Antibody Fv variants against the Nitratidesulfovibrio UPF0235 protein DvMF_0151

Target, DvMF_0151: MGLPDSARPEWAAPAGEGQWAVLVRAVPGARKSACEGTADGRLKVRLAAPAVDNKANKALEEFVASALGMRRNRVRLVSGHTSRLKKLIVESDVEPSWGLLGTCGK

Starting Fv, with heavy (H:) and light (L:) chains each numbered sequentially: VH: QITLKESGPTLVKPTQTLTLTCTFSGFSLSASDMVASWIRQPPGKALEWLASIYTSGDKWNNPSLKSRLTVTKDTSKNQVVLTMTNMDPVDTATYYCARTGDGDDTLNGYDIWGQGTLVTVSS VL: DIQMTQSPSSLSTSVGDRVTITCRASQDLITQLAWYQQKPGKAPKLLIYANAKLKSGVASRFSGSGSGTDFTFTISSLQPEDVATYFCQQDISYTRTFGQGTKLEIK

This is the structural model for those sequences.
């Protein structure tokens, strides 16, 4: 039993069969990747990675997968490769435990 | 100025394979993050997304078309290519290529479209 | 697939009138919705993205609002050049889907 009947957060939505969209606002350059709450329908994530390029994008995918307890290949960045405003797709037959992202490696 | 142009046959026979090419001008497929997509519109009907290819090389196809679709990119020619097998008269439509940018101002829409090419499928 | 239902399917009104077109999605889109204008024989033109963000170069009489499953497209004062078909499009899913369109005409 996960968190009691928590509402789906405003930054996540179903995106097709077995797929879930996660909307993120990313801030690169942190010492350790961490979530910093929700703003404007997006999960704010500071990344332990340099500026917006492939390394930051891969770090975000790995961070989300790790936080959700999933294999790395289950999380893919699908929009916003050069933007702080990013959309990821999480592949899971069961709705992810979104509360695990709220604790973002703390 | 970024522009997109579709090219390929305008008439195909049932069961044939359609190959359409989208040529990009004004930026390089090898140098930028973006999503190229193929979208079709049967006469008088709604738009239907067919396939997308990302700058990274990742691909997504419309599952309703049962793997009839292949999308590839050729960065040396600055082109994205759609191949659609086993064409049928119901596939008669205007075929567009379009792009979604990956920057702050273009995340959620097809901001640049080609002129489209009408492909008629008849015996 | 995410179904996108537009209302009305056609609309005839006068220059200067406020026009409202609705789009309902079969699931929560958050704000991942776009609006397009298409004139006969032309490719669609993006007007609104991310629900309410106006594309650069688009007239300020166009706007979008809503969230979740219910979205509204508005023309504050209809102009003759706005005669077209208007489509919504969801971008939350990789299987992007479009509304069936709303044909707008002037009386």
């Amino acid at each position: 039993m996960g968190l009691p009947d928590s509402a789906r957060p405003e930054w996540a939505a179903p995106a097709g069969e077995g797929q879930w969209a996660v909307l993120v606002r990313a801030v690169p350059g942190a010492r350790k990747s961490a979530c910093e709450g929700t703003a404007d329908g997006r999960l704010k994530v500071r990344l332990a990675a340099p500026a917006v390029d492939n390394k930051a994008n891969k770090a975000l995918e790995e961070f989300v997968a790790s936080a959700l307890g999933m294999r790395r290949n289950r999380v893919r960045l699908v929009s916003g490769h050069t933007s702080r405003l990013k959309k990821l797709i999480v592949e899971s037959d069961v709705e992810p435990s979104w509360g695990l992202l709220g604790t973002c490696g703390k | 100025q970024i522009t997109l142009k579709e090219s390929g046959p305008t008439l195909v026979k049932p069961t044939q394979t359609l190959t359409l090419t989208c040529t990009f001008s004004g930026f390089s497929l090898s140098a930028s993050d973006m999503v190229a997509s193929w979208i079709r519109q049967p006469p008088g009907k709604a738009l239907e997304w067919l396939a997308s290819i990302y700058t990274s090389g990742d691909k997504w196809n419309n599952p309703s078309l049962k793997s009839r679709l292949t999308v590839t990119k050729d960065t040396s020619k600055n082109q994205v290519v759609l191949t659609m097998t086993n064409m049928d008269p119901v596939d008669t439509a205007t075929y567009y290529c379009a792009r979604t940018g990956d920057g702050d101002d273009t995340l959620n829409g097809y901001d640049i479209w080609g002129q489209g090419t009408l492909v008629t499928v008849s015996s | 697939d995410i179904q996108m239902t537009q209302s009305p399917s056609s609309l005839s009104t006068s220059v200067g009138d406020r026009v409202t077109i609705t789009c309902r999605a079969s699931q929560d889109l958050i704000t991942q919705l776009a609006w397009y204008q298409q004139k006969p024989g032309k490719a669609p033109k993006l007007l609104i993205y991310a629900n309410a963000k106006l594309k650069s170069g688009v007239a300020s009489r166009f706007s979008g609002s809503g969230s979740g499953t219910d979205f509204t497209f508005t023309i504050s004062s209809l102009q003759p050049e706005d005669v077209a078909t208007y489509f919504c499009q969801q971008d939350i899913s990789y299987t992007r889907t479009f509304g069936q369109g709303t044909k707008l005409e002037i009386k």

Every structure and binding outcome here is a prediction from a modeled interface, not a measurement.

Mutant 1. H:Y54W replaces a CDR-H2 tyrosine that rests against target V78. Checked in silico, it looks like a downgrade from the starting design. The mutant has no reliable bound model, so its contacts are unknown; the larger indole may fit poorly beside V78.

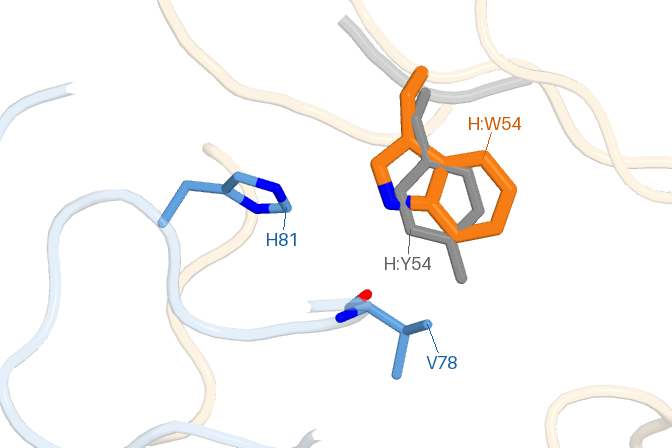
H:Y54W overlaid on the earlier pose, with the old side chain in gray, the new one in orange and target V78 and H81 in blue. Here and below, any dashes link polar atoms that lie close in one sampled model; a bond that most other predictions lack is treated as absent in the text.

Mutant 2. H:D104L replaces a CDR-H3 aspartate that hydrogen-bonds to S83 in a target loop. If it is introduced into the starting design, binding is expected to weaken. No dependable complex emerges. A leucine side chain cannot hydrogen-bond, which probably costs it the link to the serine.

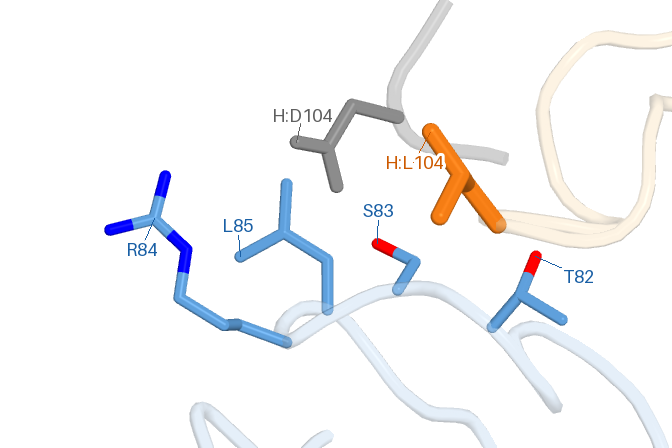
H:D104L overlaid on the earlier pose, with target T82, S83, R84 and L85.

Mutant 3. H:Y54N and H:D58G alter two CDR-H2 residues, the tyrosine against target V78 and an aspartate salt-bridged to target R76. For this pair, predicted binding is lower than for the starting design. Placement of the Fv is uncertain, and loss of the ring, the charge or both could be responsible.

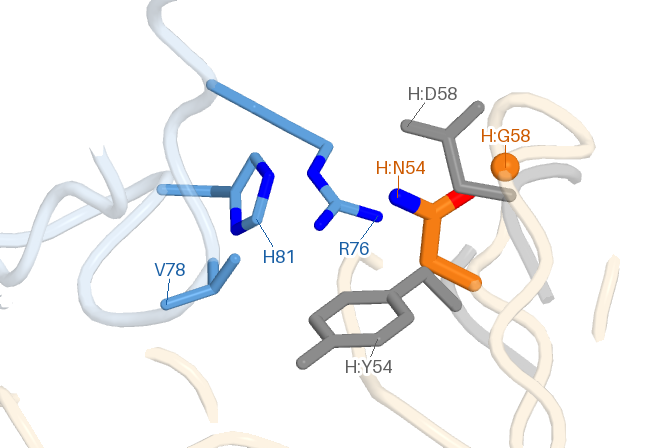
H:Y54N and H:D58G with target R76, V78 and H81.

Mutant 4. H:Y54L is paired with H:D102W. The tyrosine contacts target V78, while the CDR-H3 aspartate hydrogen-bonds to the target loop at G80, H81 and T82. Here the replacements lower predicted binding relative to the starting design. The model settles on no clear arrangement, and the two effects cannot be separated.

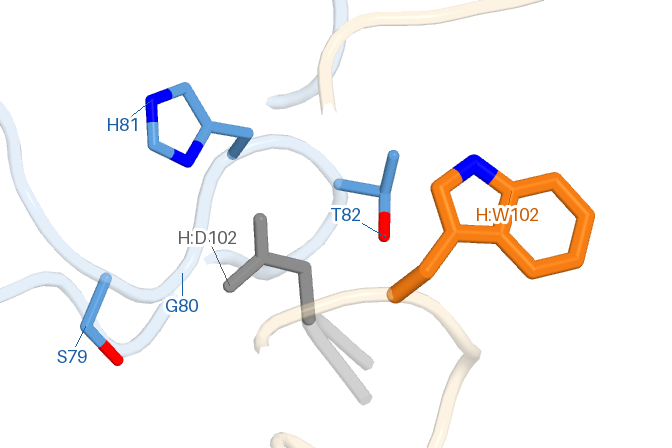
H:D102W with target S79, G80, H81 and T82.

Mutant 5. H:D58N converts the aspartate paired with target R76 into its neutral amide. In silico, this looks like a weaker binder than the starting design. No trustworthy contacts are available, but asparagine is about the same size, which suggests that the negative charge matters in this background.

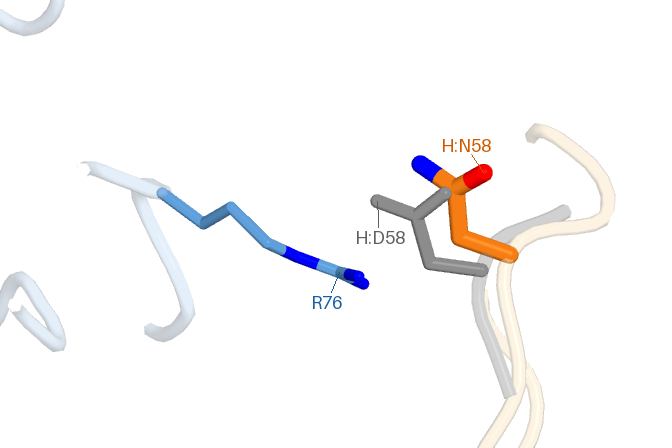
H:D58N overlaid on the earlier pose, with target R76.

Mutant 6. H:D102F changes only the aspartate that meets target G80, H81 and T82. With this replacement, binding is predicted to weaken, and the starting design remains the best design so far. The bound geometry is unresolved. A bulky ring without hydrogen-bonding groups plausibly suits this polar loop less well than aspartate does.

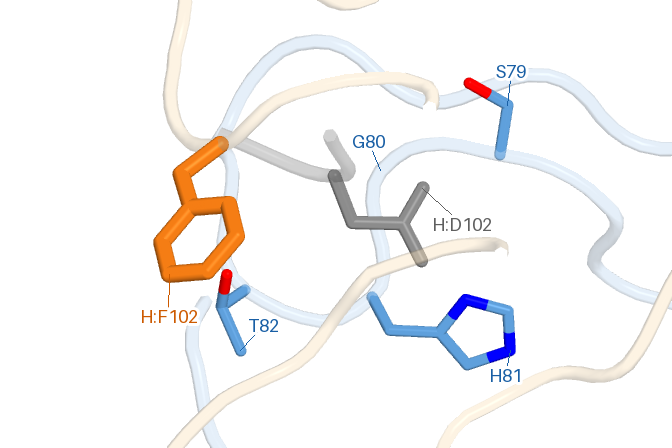
H:D102F with target S79, G80, H81 and T82.

Mutant 7. H:D33Y replaces a CDR-H1 aspartate lying against target H81 and T82. For this mutant, predicted binding is higher than for the starting design, and the replacement is carried forward. The tyrosine both lies against H81 and hydrogen-bonds to it. Its ring and hydroxyl likely complement a histidine, which is itself both aromatic and polar.

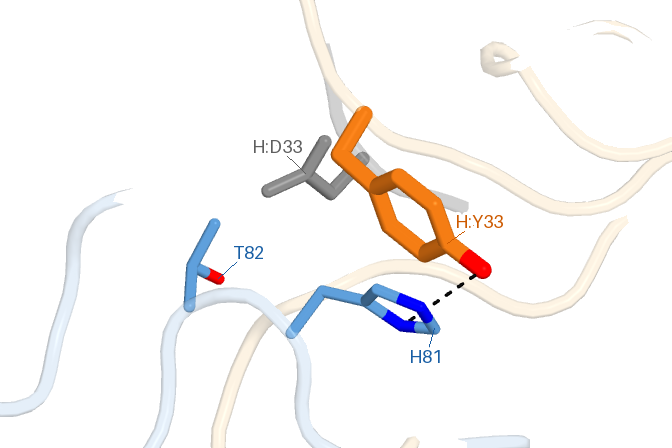
H:D33Y with target H81 and T82.

Mutant 8. H:D102G is combined with L:D91N. In the best design so far, H:D102 hydrogen-bonds to target T82, and L:D91 in CDR-L3 holds target K87 through a salt bridge and a backbone hydrogen bond. Here the pair sharply lowers computed binding and is dropped. No convincing complex is obtained. Either lost carboxylate, or added flexibility from glycine, could contribute.

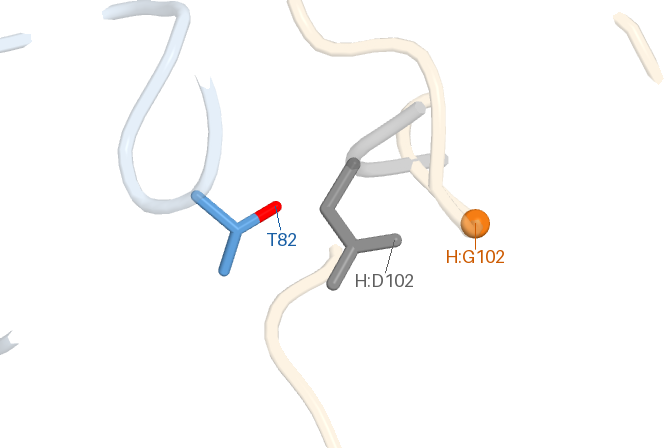
H:D102G overlaid on the earlier pose, with target T82.

Mutant 9. L:Y94M replaces a CDR-L3 tyrosine touching target Q19 and V78. Checked in silico, it looks like a large upgrade on the best design so far and is retained alongside H:D33Y. Methionine keeps the V78 contact and trades Q19 for target I89. Its flexible, nonpolar chain probably fits these hydrophobic strand residues better than a rigid phenol.

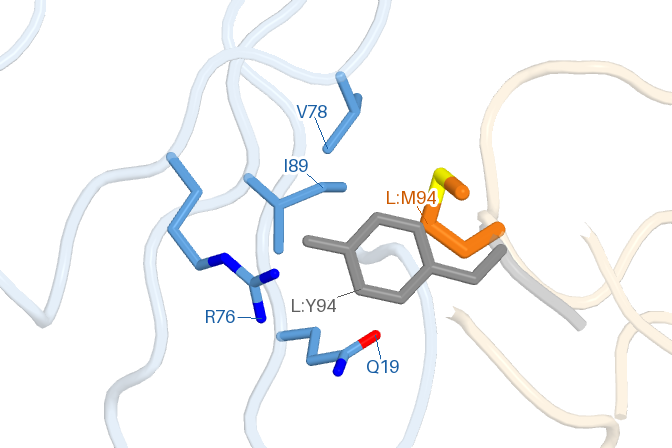
L:Y94M with target Q19, R76, V78 and I89.

Mutant 10. L:Q27L and L:D28E alter CDR-L1, where the glutamine touches target P14 and hydrogen-bonds to its backbone, and the aspartate only grazes target A13. If both enter the best design so far, binding is expected to weaken greatly, so neither is kept. Leucine still touches P14 but lacks the hydrogen bond, and glutamate finds no lasting partner. The loop also loses contacts from L:I30 to target W11 and from L:Q32 to target L23, while H:D102 gives up packing against target T82 and gains contacts with G80 and H81. The glutamine may anchor CDR-L1, although this pair does not isolate its role.

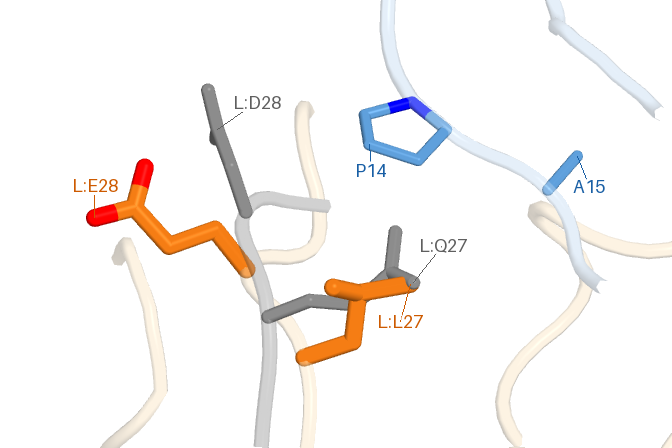
L:Q27L and L:D28E with target P14 and A15.

Mutant 11. H:Y33L replaces the tyrosine that contacts and hydrogen-bonds to target H81. For leucine, modeled binding is lower than in the best design so far, and tyrosine stays. The new side chain touches target T82 instead of H81, suggesting that nonpolar bulk alone cannot substitute for engaging the histidine.

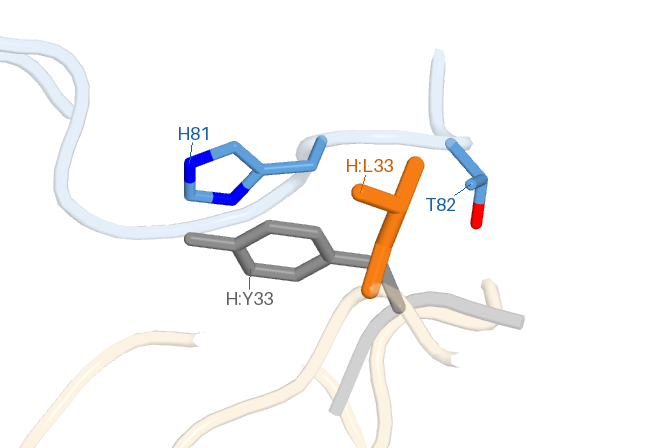
H:Y33L with target H81 and T82.

Mutant 12. H:W60L replaces a CDR-H2 tryptophan spanning target R76 and V78. Here the replacement greatly lowers predicted binding against the best design so far and is discarded. Leucine only brushes R76, and H:D102 also loses its packing against target T82. The broad indole seems to cover a stretch of strand that leucine is too small to reach across.

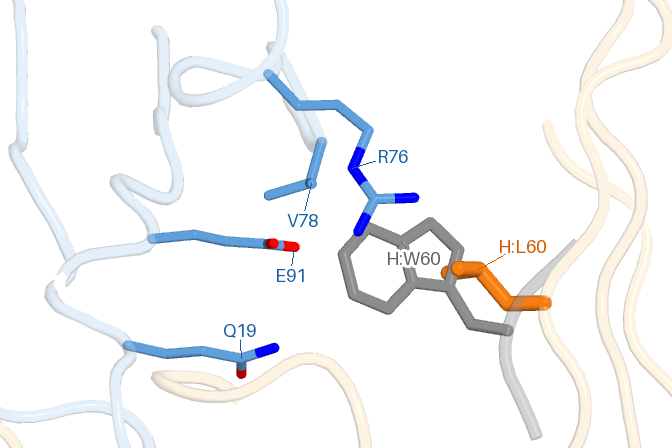
H:W60L with target Q19, R76, V78 and E91.

Mutant 13. L:T31G is paired with L:D91T. The CDR-L1 threonine has no persistent target contact, whereas the aspartate forms a salt bridge and a backbone hydrogen bond with target K87. In silico, the pair looks like an upgrade on the best design so far, and both replacements are carried forward. L:G31 likewise has no stable partner. L:T91 keeps the backbone bond without the salt bridge, and L:M94 loses contact with target I89. These contacts do not explain the gain, and neither replacement can be credited alone.

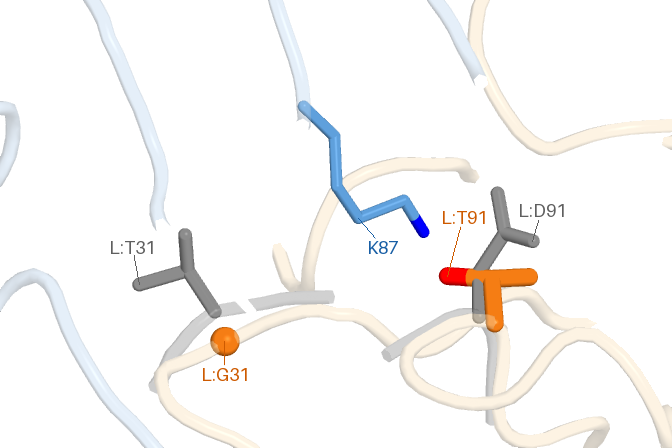
L:D91T and L:T31G with target K87.

Mutant 14. L:I30K replaces a CDR-L1 isoleucine nestled among target W11, A12, A13 and L23. If it is introduced into the best design so far, binding is predicted to weaken severely, so isoleucine stays. The mutant cannot be placed with confidence. A charged amine is probably costly to bury in this hydrophobic patch.

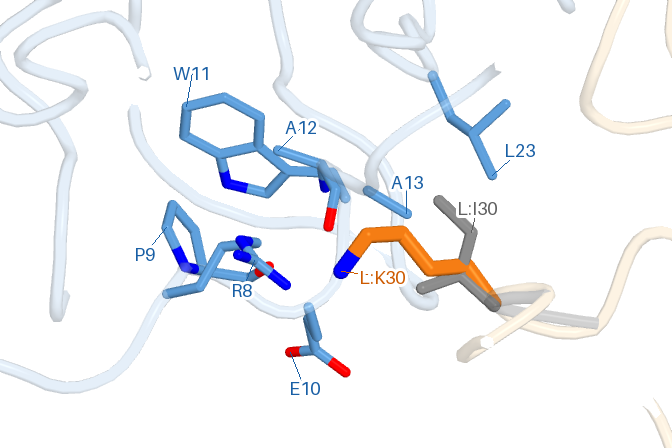
L:I30K overlaid on the earlier pose, with target residues including W11, A12, A13 and L23.

Mutant 15. L:I92Y replaces a CDR-L3 isoleucine seated on target A21. For this mutant, computed binding is far lower than for the best design so far, and the replacement is not kept. Its binding mode is uncertain, but tyrosine may be too large for the space over the alanine.

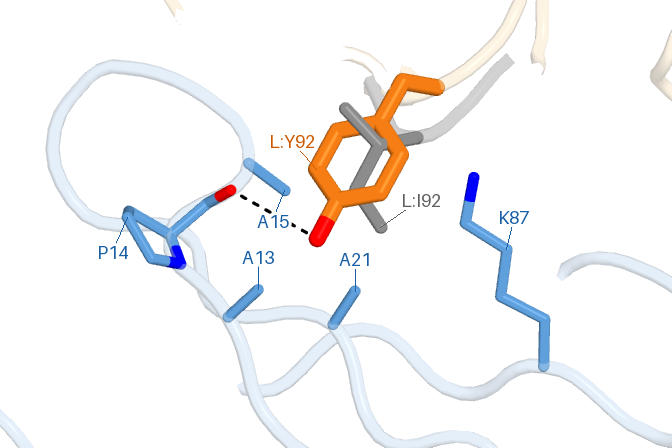
L:I92Y with target A13, P14, A15, A21 and K87.

The best design overall carries H:D33Y, L:T31G, L:D91T and L:Y94M. Its interface is confidently modeled, and it is predicted to bind far better than the starting Fv.

Final sequence: VH: QITLKESGPTLVKPTQTLTLTCTFSGFSLSASYMVASWIRQPPGKALEWLASIYTSGDKWNNPSLKSRLTVTKDTSKNQVVLTMTNMDPVDTATYYCARTGDGDDTLNGYDIWGQGTLVTVSS VL: DIQMTQSPSSLSTSVGDRVTITCRASQDLIGQLAWYQQKPGKAPKLLIYANAKLKSGVASRFSGSGSGTDFTFTISSLQPEDVATYFCQQTISMTRTFGQGTKLEIK

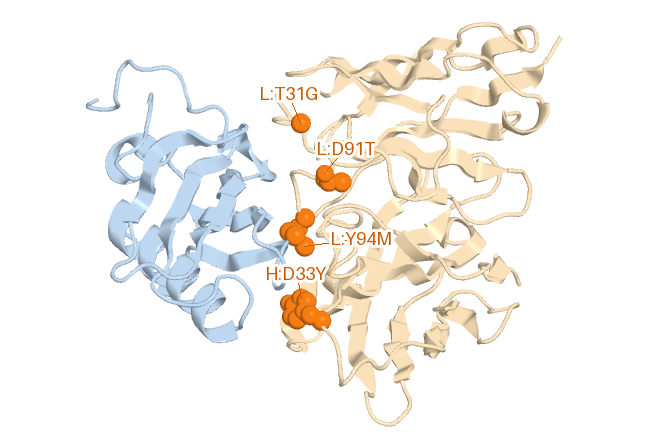
The final complex, with the target in pale blue, the binder in pale orange and side chains that differ from the start as orange spheres.

On the target's strands, the predictions favor closely fitted hydrophobic and aromatic side chains. These are isoleucine at L:30 against target W11, A12, A13 and L23, isoleucine at L:92 over target A21, and L:M94, H:W60 and H:Y54 around target V78. Along the target loop from G80 to S83, they favor hydrogen-bonding partners: H:Y33 for H81, H:D102 for T82 and H:D104 for S83. L:Q27 and L:S93 add hydrogen bonds to the target backbone at P14 and A15.

Salt bridges matter less clearly. Aspartate is preferred to asparagine at H:58, although its bridge to target R76 is not among the final contacts, and threonine at L:91, tested only alongside L:G31, serves without a bridge to target K87. The predictions argue against lysine at L:30, a larger ring at H:54, tyrosine at L:92, leucine in place of the aromatics at H:33 and H:60, and bulky nonpolar side chains at H:102 and H:104.